User: The target is the transcriptional regulator MraZ from an Alphaproteobacteria bacterium.

Target sequence: MALFTSTHLNRLDKKGRVSVPALWRLGLAKNSFNGIVVLPSYRARAIEGCGYDRLERLNELLQTPGAMSDTARGHAEAMMAKVETLQFDTEGRVVLPRSLSEYAGIAGEALFVGLGPIFEIWEPGGHGRHYSSAEERARTDQPSLRDIGLMGPKT

Starting minibinder: MNKAEFERFLEEKLREFAETRDEGILGAGLMVVIFFSESEEELKEALELYDEFLKKVEEVKKQ

Computed backbone of the complex, before any changes:
Amino acid sequence: MALFTSTHLNRLDKKGRVSVPALWRLGLAKNSFNGIVVLPSYRARAIEGCGYDRLERLNELLQTPGAMSDTARGHAEAMMAKVETLQFDTEGRVVLPRSLSEYAGIAGEALFVGLGPIFEIWEPGGHGRHYSSAEERARTDQPSLRDIGLMGPKT
Amino acid sequence: MNKAEFERFLEEKLREFAETRDEGILGAGLMVVIFFSESEEELKEALELYDEFLKKVEEVKKQ
Repeated sequence: MALFTSTHLNRLDKKGRVSVPALWRLGLAKNSFNGIVVLPSYRARAIEGCGYDRLERLNELLQTPGAMSDTARGHAEAMMAKVETLQFDTEGRVVLPRSLSEYAGIAGEALFVGLGPIFEIWEPGGHGRHYSSAEERARTDQPSLRDIGLMGPKT
Repeated sequence: MNKAEFERFLEEKLREFAETRDEGILGAGLMVVIFFSESEEELKEALELYDEFLKKVEEVKKQ
């Protein structure tokens, strides 16, 4: 599985294309689909992303009788319906769908944030405001659940 | 995320659901199950925890 690390700031062109970090593309090259899988983040005005292997896992669960409860299956089907698959062009760029860029407030620049098994795509100012609030809470109270999630369960 | 961290995450989502009744919150747990699990053992355990979470959600819906 691909490992997504570091933070990368990339520009969108007039057609909404944006480079995906080259080291991330190297790890993704093993997948049957040459691109990324994205969906709107529930937690913030941002985009969540992963490799196609995670979507294949979701599909396997949906195809396996008894692998999940009926209720969990319904949520998995709703998630599948929101997912977009974005193919790399020859330059390693994807076309960011307008619905997702508008949801995340992304216009000229996109911030790619690696979280290990997944990544996020942000409008840079929104990312700064979001994590500044989380740091403020951690300094004065408790770390947010997002700070804990950035550690990831597997290293 | 380890098991204890995932359990705490689901407990927070249950509280959030109880306050907001926003069905979208339920997808956050499934995203963690599918996208963060690295092995079949982790995936199976995460699905069991998610099922327990969904049962608690149903109890909240009755209130």

All structures and binding outcomes here are computed predictions, not measurements. What does Ile34→Val/Tyr50→Phe do to the binder?

Reply: Ile34, in binder helix 2, touches target Leu58 and makes a backbone hydrogen bond to Arg57; Tyr50, in helix 3, rests on target Ala72. The modelled interface is essentially unchanged, so the starting design remains the reference. Both new side chains keep the packing, probably because they preserve its hydrophobic character, although the hydrogen bond is lost.

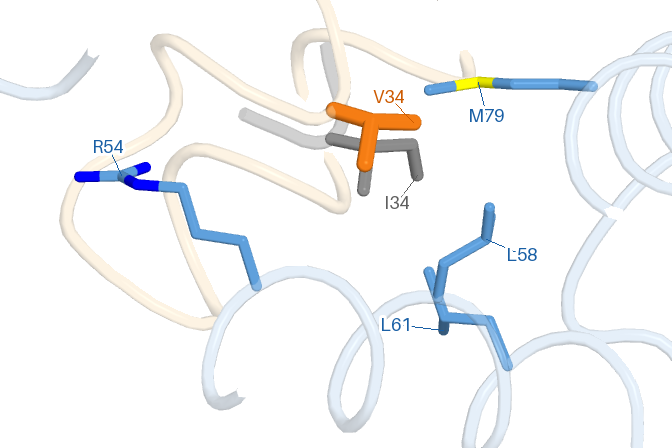
Ile34→Val is shown with the old side chain gray, the new one orange, and target Arg54, Leu58, Leu61 and Met79 blue. Each close-up shows one of several predicted models, with close polar atoms joined by dashes; a bond that most other predictions lack is treated as absent in the text.

User: What about Glu12→Lys/Phe36→Met?

Reply: Glu12, in helix 1, has no stable target partner, while Phe36, in helix 2, lies against target Pro117 and Ile118. Predicted binding holds level, and the reference stays. Lys12 also finds no partner, and Met36 keeps only the Pro117 contact, suggesting that a ring is not essential here.

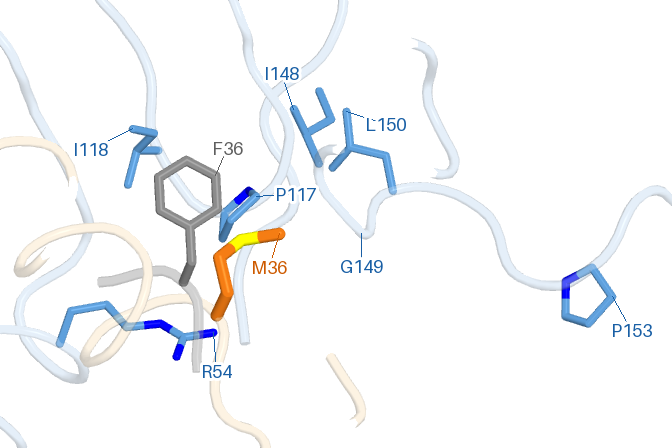
Phe36→Met is shown with target residues including Pro117 and Ile118.

User: How does Ala28→Tyr/Val32→Arg fare?

Reply: Both sit in helix 2, where Ala28 grazes target Tyr42 and Val32 makes no lasting contact. The modelled interface improves, making this the new reference. The binder shifts, Tyr28 packs against target Tyr42 and Arg43, and binder Ile34 gains packing while helix 3 loses some. Arg32 lies near the similarly charged target Arg43, so the added aromatic surface seems the likelier benefit, but neither substitution is tested alone.

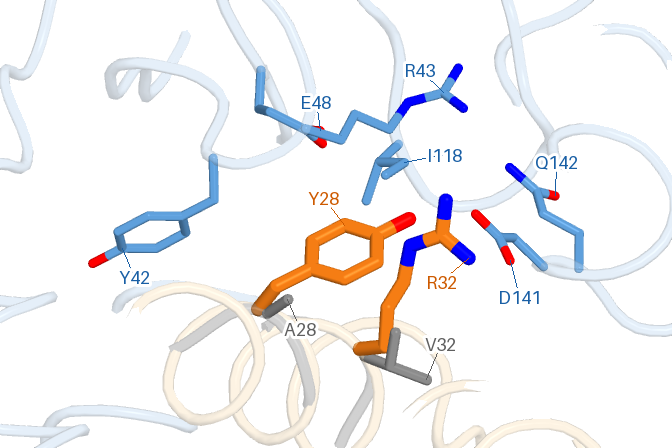
Ala28→Tyr/Val32→Arg is shown with target Tyr42, Arg43 and Glu48.

User: From that reference, what happens with Leu30→Phe/Arg32→Tyr?

Reply: Leu30, in helix 2, nestles against target Ala72, His75, Ala76 and Met79, and Arg32 is near target Arg43. The pair is predicted to diminish binding sharply and is dropped. No reliable bound arrangement emerges. A rigid phenyl ring may crowd the target helix where leucine fits, though Tyr32 could also be responsible.

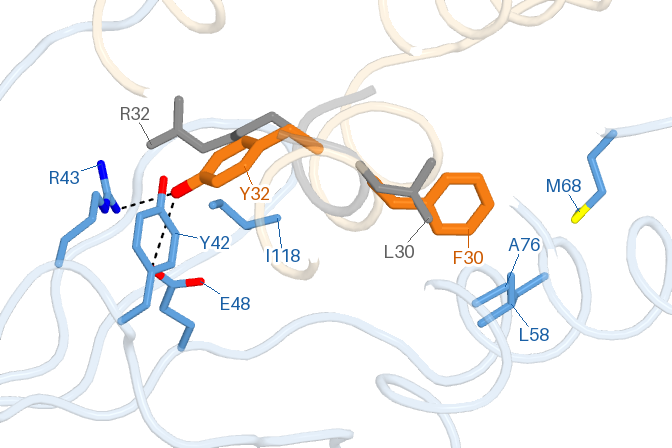
Leu30→Phe/Arg32→Tyr is shown with target Tyr42, Arg43, Leu58 and Ala76.

User: And Glu5→Arg/Phe35→Gln?

Reply: Glu5, in helix 1, touches the like-charged target Asp147 and hydrogen-bonds to the Ile148 backbone. Phe35, in helix 2, contacts target Cys50, Arg54, Met79 and Ile118. The modelled interface deteriorates, so the reference stands. Arg5 touches target Pro143 instead, while Gln35 retains the Ile118 contact and a backbone hydrogen bond to Arg54. Lost contacts at either position could explain the decline.

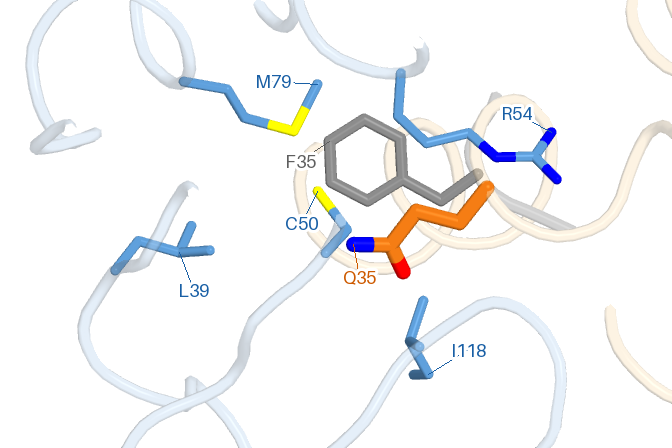
Phe35→Gln is shown with target Cys50, Arg54, Met79 and Ile118.

User: What does Ser37→Tyr do?

Reply: Ser37, in the loop between helices 2 and 3, makes backbone hydrogen bonds to target Arg54 and Arg57. This substitution is predicted to diminish binding greatly and is discarded. Tyr37 keeps only the bond to Arg57, and binder Ile34 loses its own bond to that arginine. The bulky ring probably disturbs how this turn presents its backbone.

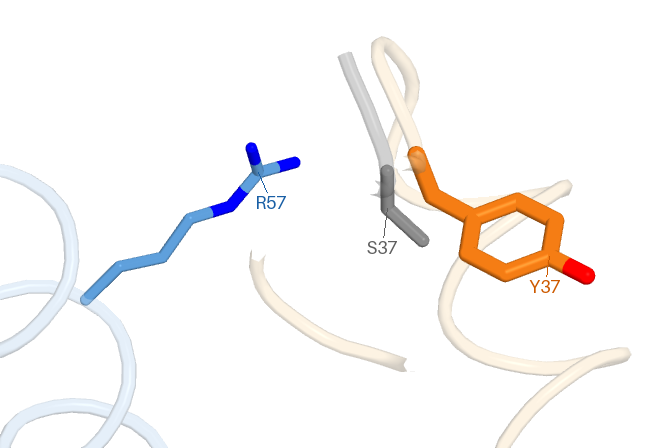
Ser37→Tyr is shown with target Arg57.

User: How about Glu16→Asp/Leu43→Phe?

Reply: Glu16, in helix 1, has no persistent contact in this reference; Leu43, in helix 3, leans on target Arg57 and Leu61. The modelled interface deteriorates severely, and neither change is kept. The binder cannot be placed with confidence. Phenylalanine may be too bulky, or aspartate may weaken helix 1, but this round cannot separate the two.

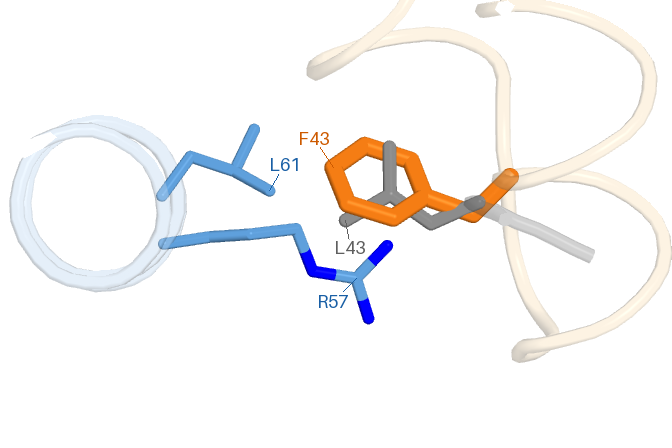
Leu43→Phe is shown with target Arg57 and Leu61.

User: What comes of Ile34→Glu?

Reply: Ile34 now packs against target Arg57, Leu58 and Leu61, with a backbone hydrogen bond to Arg57. Glutamate is predicted to diminish binding drastically, so isoleucine stays. There is no dependable pose to inspect, but burying a carboxylate against leucines plausibly costs more than the neighboring arginine can repay.

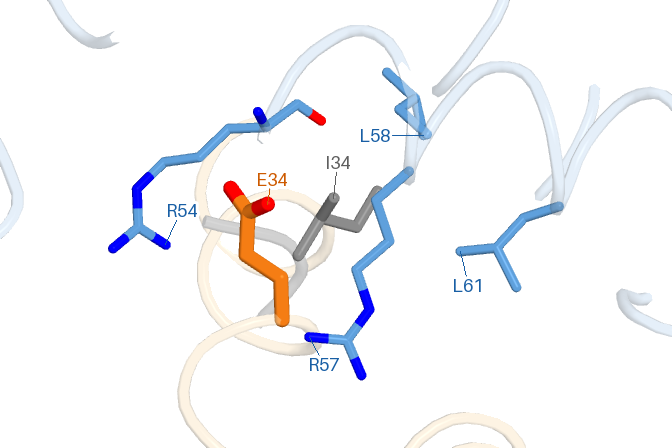
Ile34→Glu is shown with target Arg54, Arg57, Leu58 and Leu61.

User: And Phe35→Glu?

Reply: Phe35 lies among target Cys50, Arg54, Met79 and Ile118, its backbone bonded to Arg54. Here the modelled interface deteriorates steeply, leaving the reference in place. No trustworthy complex is predicted. A negative charge may be poorly accommodated in this partly nonpolar patch, even with an arginine close by.

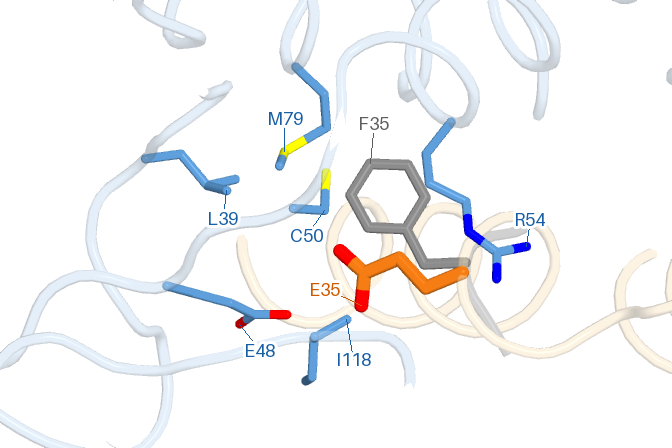
Phe35→Glu is shown with target Glu48, Cys50, Arg54, Met79 and Ile118.

User: What happens with Asp51→Glu?

Reply: Asp51, in helix 3, hydrogen-bonds to target Ser69. The substitution is predicted to boost binding greatly and joins the reference. Glu51 keeps that bond, adds one to the serine's backbone and packs against it. Elsewhere, binder Asp22 engages target Tyr42, and binder Leu47 regains target Leu61. Since the charge is unchanged, the extra methylene probably helps by giving the carboxylate better reach to this target loop.

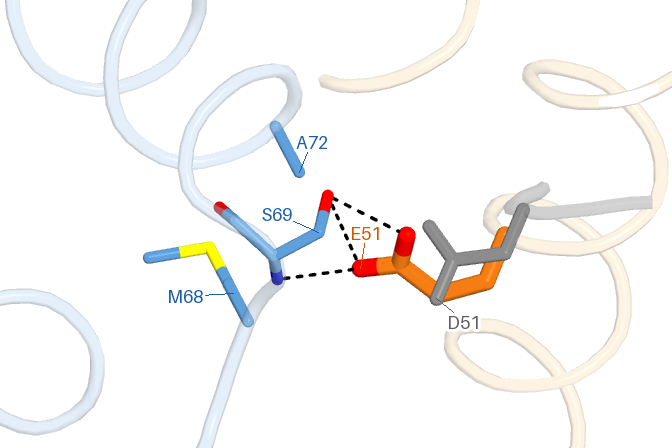
Asp51→Glu is shown with target Met68, Ser69 and Ala72.

User: How does Gly24→Met/Phe35→Asn compare with that?

Reply: Gly24, in helix 2, only brushes target Tyr42, while Phe35 still contacts target Cys50, Arg54, Met79 and Ile118. The modelled interface improves, and both substitutions carry forward. Met24 packs against Tyr42, whereas Asn35 touches only Ile118. In a shifted pose, binder Tyr28 leaves target Arg43, reaches Leu39 and Met79, and hydrogen-bonds to the Pro40 backbone. Binder Leu30 and Ile34 lose some packing. Gains near the start of helix 2 may outweigh the losses, although neither substitution can be credited alone.

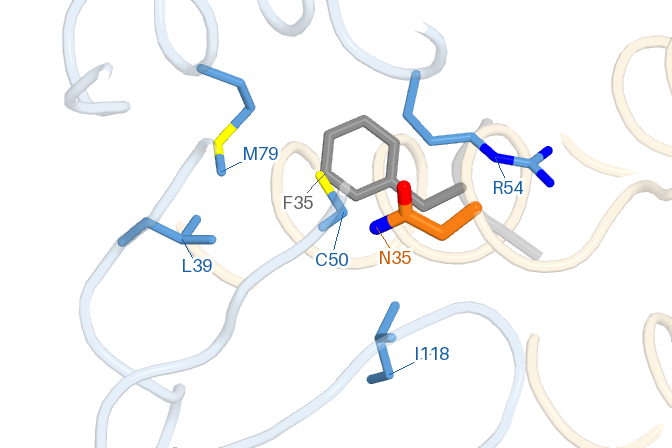
Phe35→Asn is shown with target Leu39, Cys50, Arg54, Met79 and Ile118.

User: What about Tyr50→Arg?

Reply: Tyr50 still rests on target Ala72. With arginine, the modelled interface deteriorates dramatically, so the reference is retained. The binder's placement becomes too uncertain to assign contacts. A flexible, charged side chain is probably a poor replacement for a ring covering alanine's methyl group.

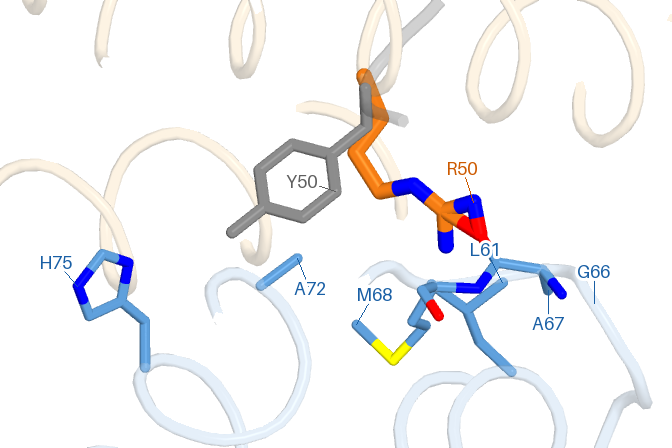
Tyr50→Arg is shown with target Leu61, Met68, Ala72 and His75.

User: What does the round with Lys13→Ser/Glu40→Tyr show?

Reply: Lys13, in helix 1, has no regular target partner, and Glu40, in helix 3, skims target Arg57. Together the changes are predicted to diminish binding and are not adopted. Ser13 makes marginal contact with target Arg43, and Tyr40 holds nothing steadily. These contacts do not explain the decline.

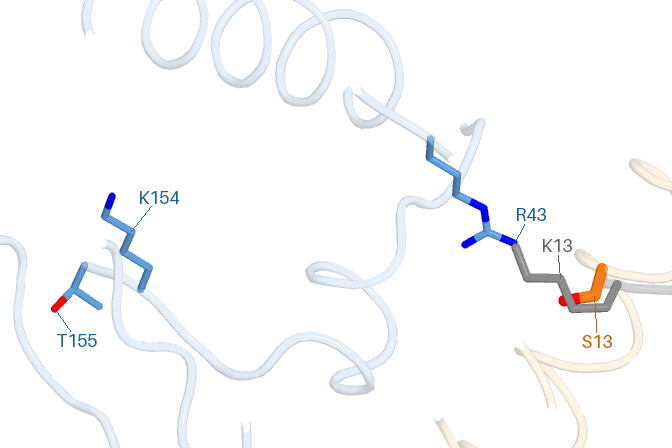
Lys13→Ser is shown with target Arg43, Lys154 and Thr155.

User: How does Ile34→Pro turn out?

Reply: In this reference, Ile34 packs against target Arg54, Arg57 and Leu58, and its backbone bonds to both arginines. The modelled interface deteriorates sharply, and isoleucine remains. Pro34 still touches Arg57 and Leu58 but loses those hydrogen bonds. Binder Met24 leaves target Tyr42, and a new salt bridge from binder Arg32 to target Glu48 does not compensate. Proline likely distorts the end of helix 2, so being nonpolar is not enough here.

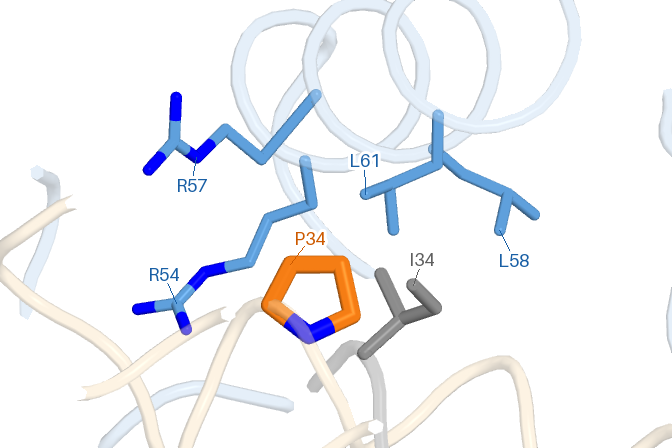
Ile34→Pro is shown with target Arg54, Arg57, Leu58 and Leu61.

User: And Tyr50→Ala?

Reply: Tyr50 covers target Ala72. Trimming it is predicted to diminish binding severely, so tyrosine stays. Ala50 makes no sustained contact, the binder shifts, and its Asp22 loses target Tyr42. With phenylalanine tolerated in an earlier pair and arginine disfavored, the aromatic ring seems to matter more than the hydroxyl or length alone.

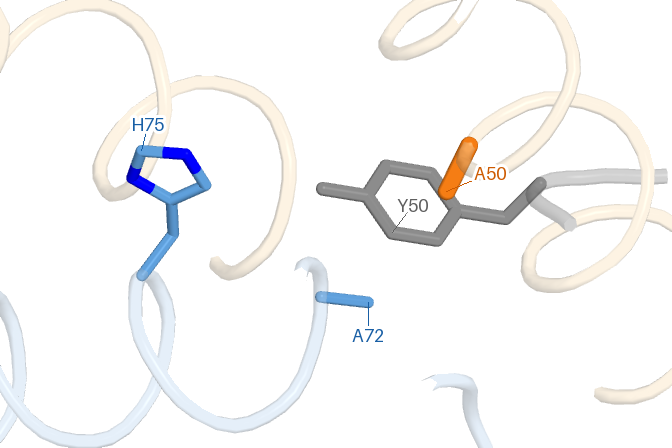
Tyr50→Ala is shown with target Ala72 and His75.

User: What happens with Leu26→Asn/Gly27→Arg?

Reply: In helix 2, Leu26 lies against target His75, and Gly27 lightly touches His75 and Met79. The modelled interface deteriorates greatly, and the pair is set aside. No convincing bound pose is found. Asparagine may sacrifice hydrophobic packing, arginine may not fit where glycine allows close approach, or both.

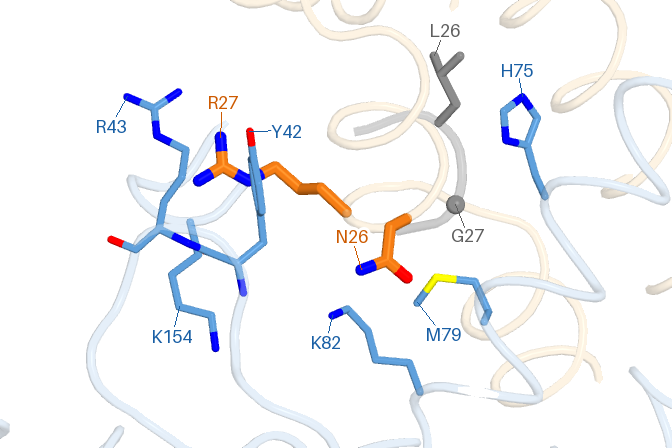
Leu26→Asn/Gly27→Arg is laid onto the earlier design's pose, with target Tyr42, His75, Met79 and Lys82.

User: Which design is best overall?

Reply: It carries Gly24→Met/Ala28→Tyr/Val32→Arg/Phe35→Asn/Asp51→Glu. Its modelled interface improves greatly over the starting design's and is predicted with confidence.

Final sequence: MNKAEFERFLEEKLREFAETRDEMILGYGLMRVINFSESEEELKEALELYEEFLKKVEEVKKQ

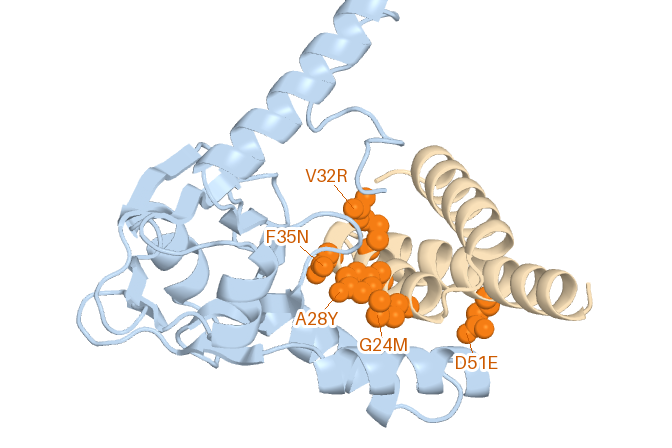
The whole final complex is shown with the target pale blue, the binder pale orange, and side chains that differ from the start as orange spheres.

User: What does this target want from a binder?

Reply: The predictions favor a largely hydrophobic face on helices 2 and 3, supported by well-placed hydrogen bonds. The clearest single gain is glutamate at binder position 51, reaching target Ser69. Binder Tyr28 spreads over target Leu39, Tyr42, Met79 and Lys82, while binder Asp22, Met24 and Ile25 also gather around Tyr42, though Tyr28 and Met24 each arrive with a second substitution.

They also favor a branched nonpolar residue at binder position 34 against target Leu58, an aromatic ring at 50 over target Ala72, and a small serine at 37, whose backbone meets target Arg54 and Arg57. Position 35 can take phenylalanine or, alongside Met24, asparagine, and 36 appears to tolerate methionine.

The changes to avoid are glutamate at binder positions 34 or 35, proline at 34, tyrosine at 37, and loss of the ring at 50. Keeping binder Leu26, Gly27, Leu30 and Leu43 also looks prudent, although that evidence comes only from paired substitutions.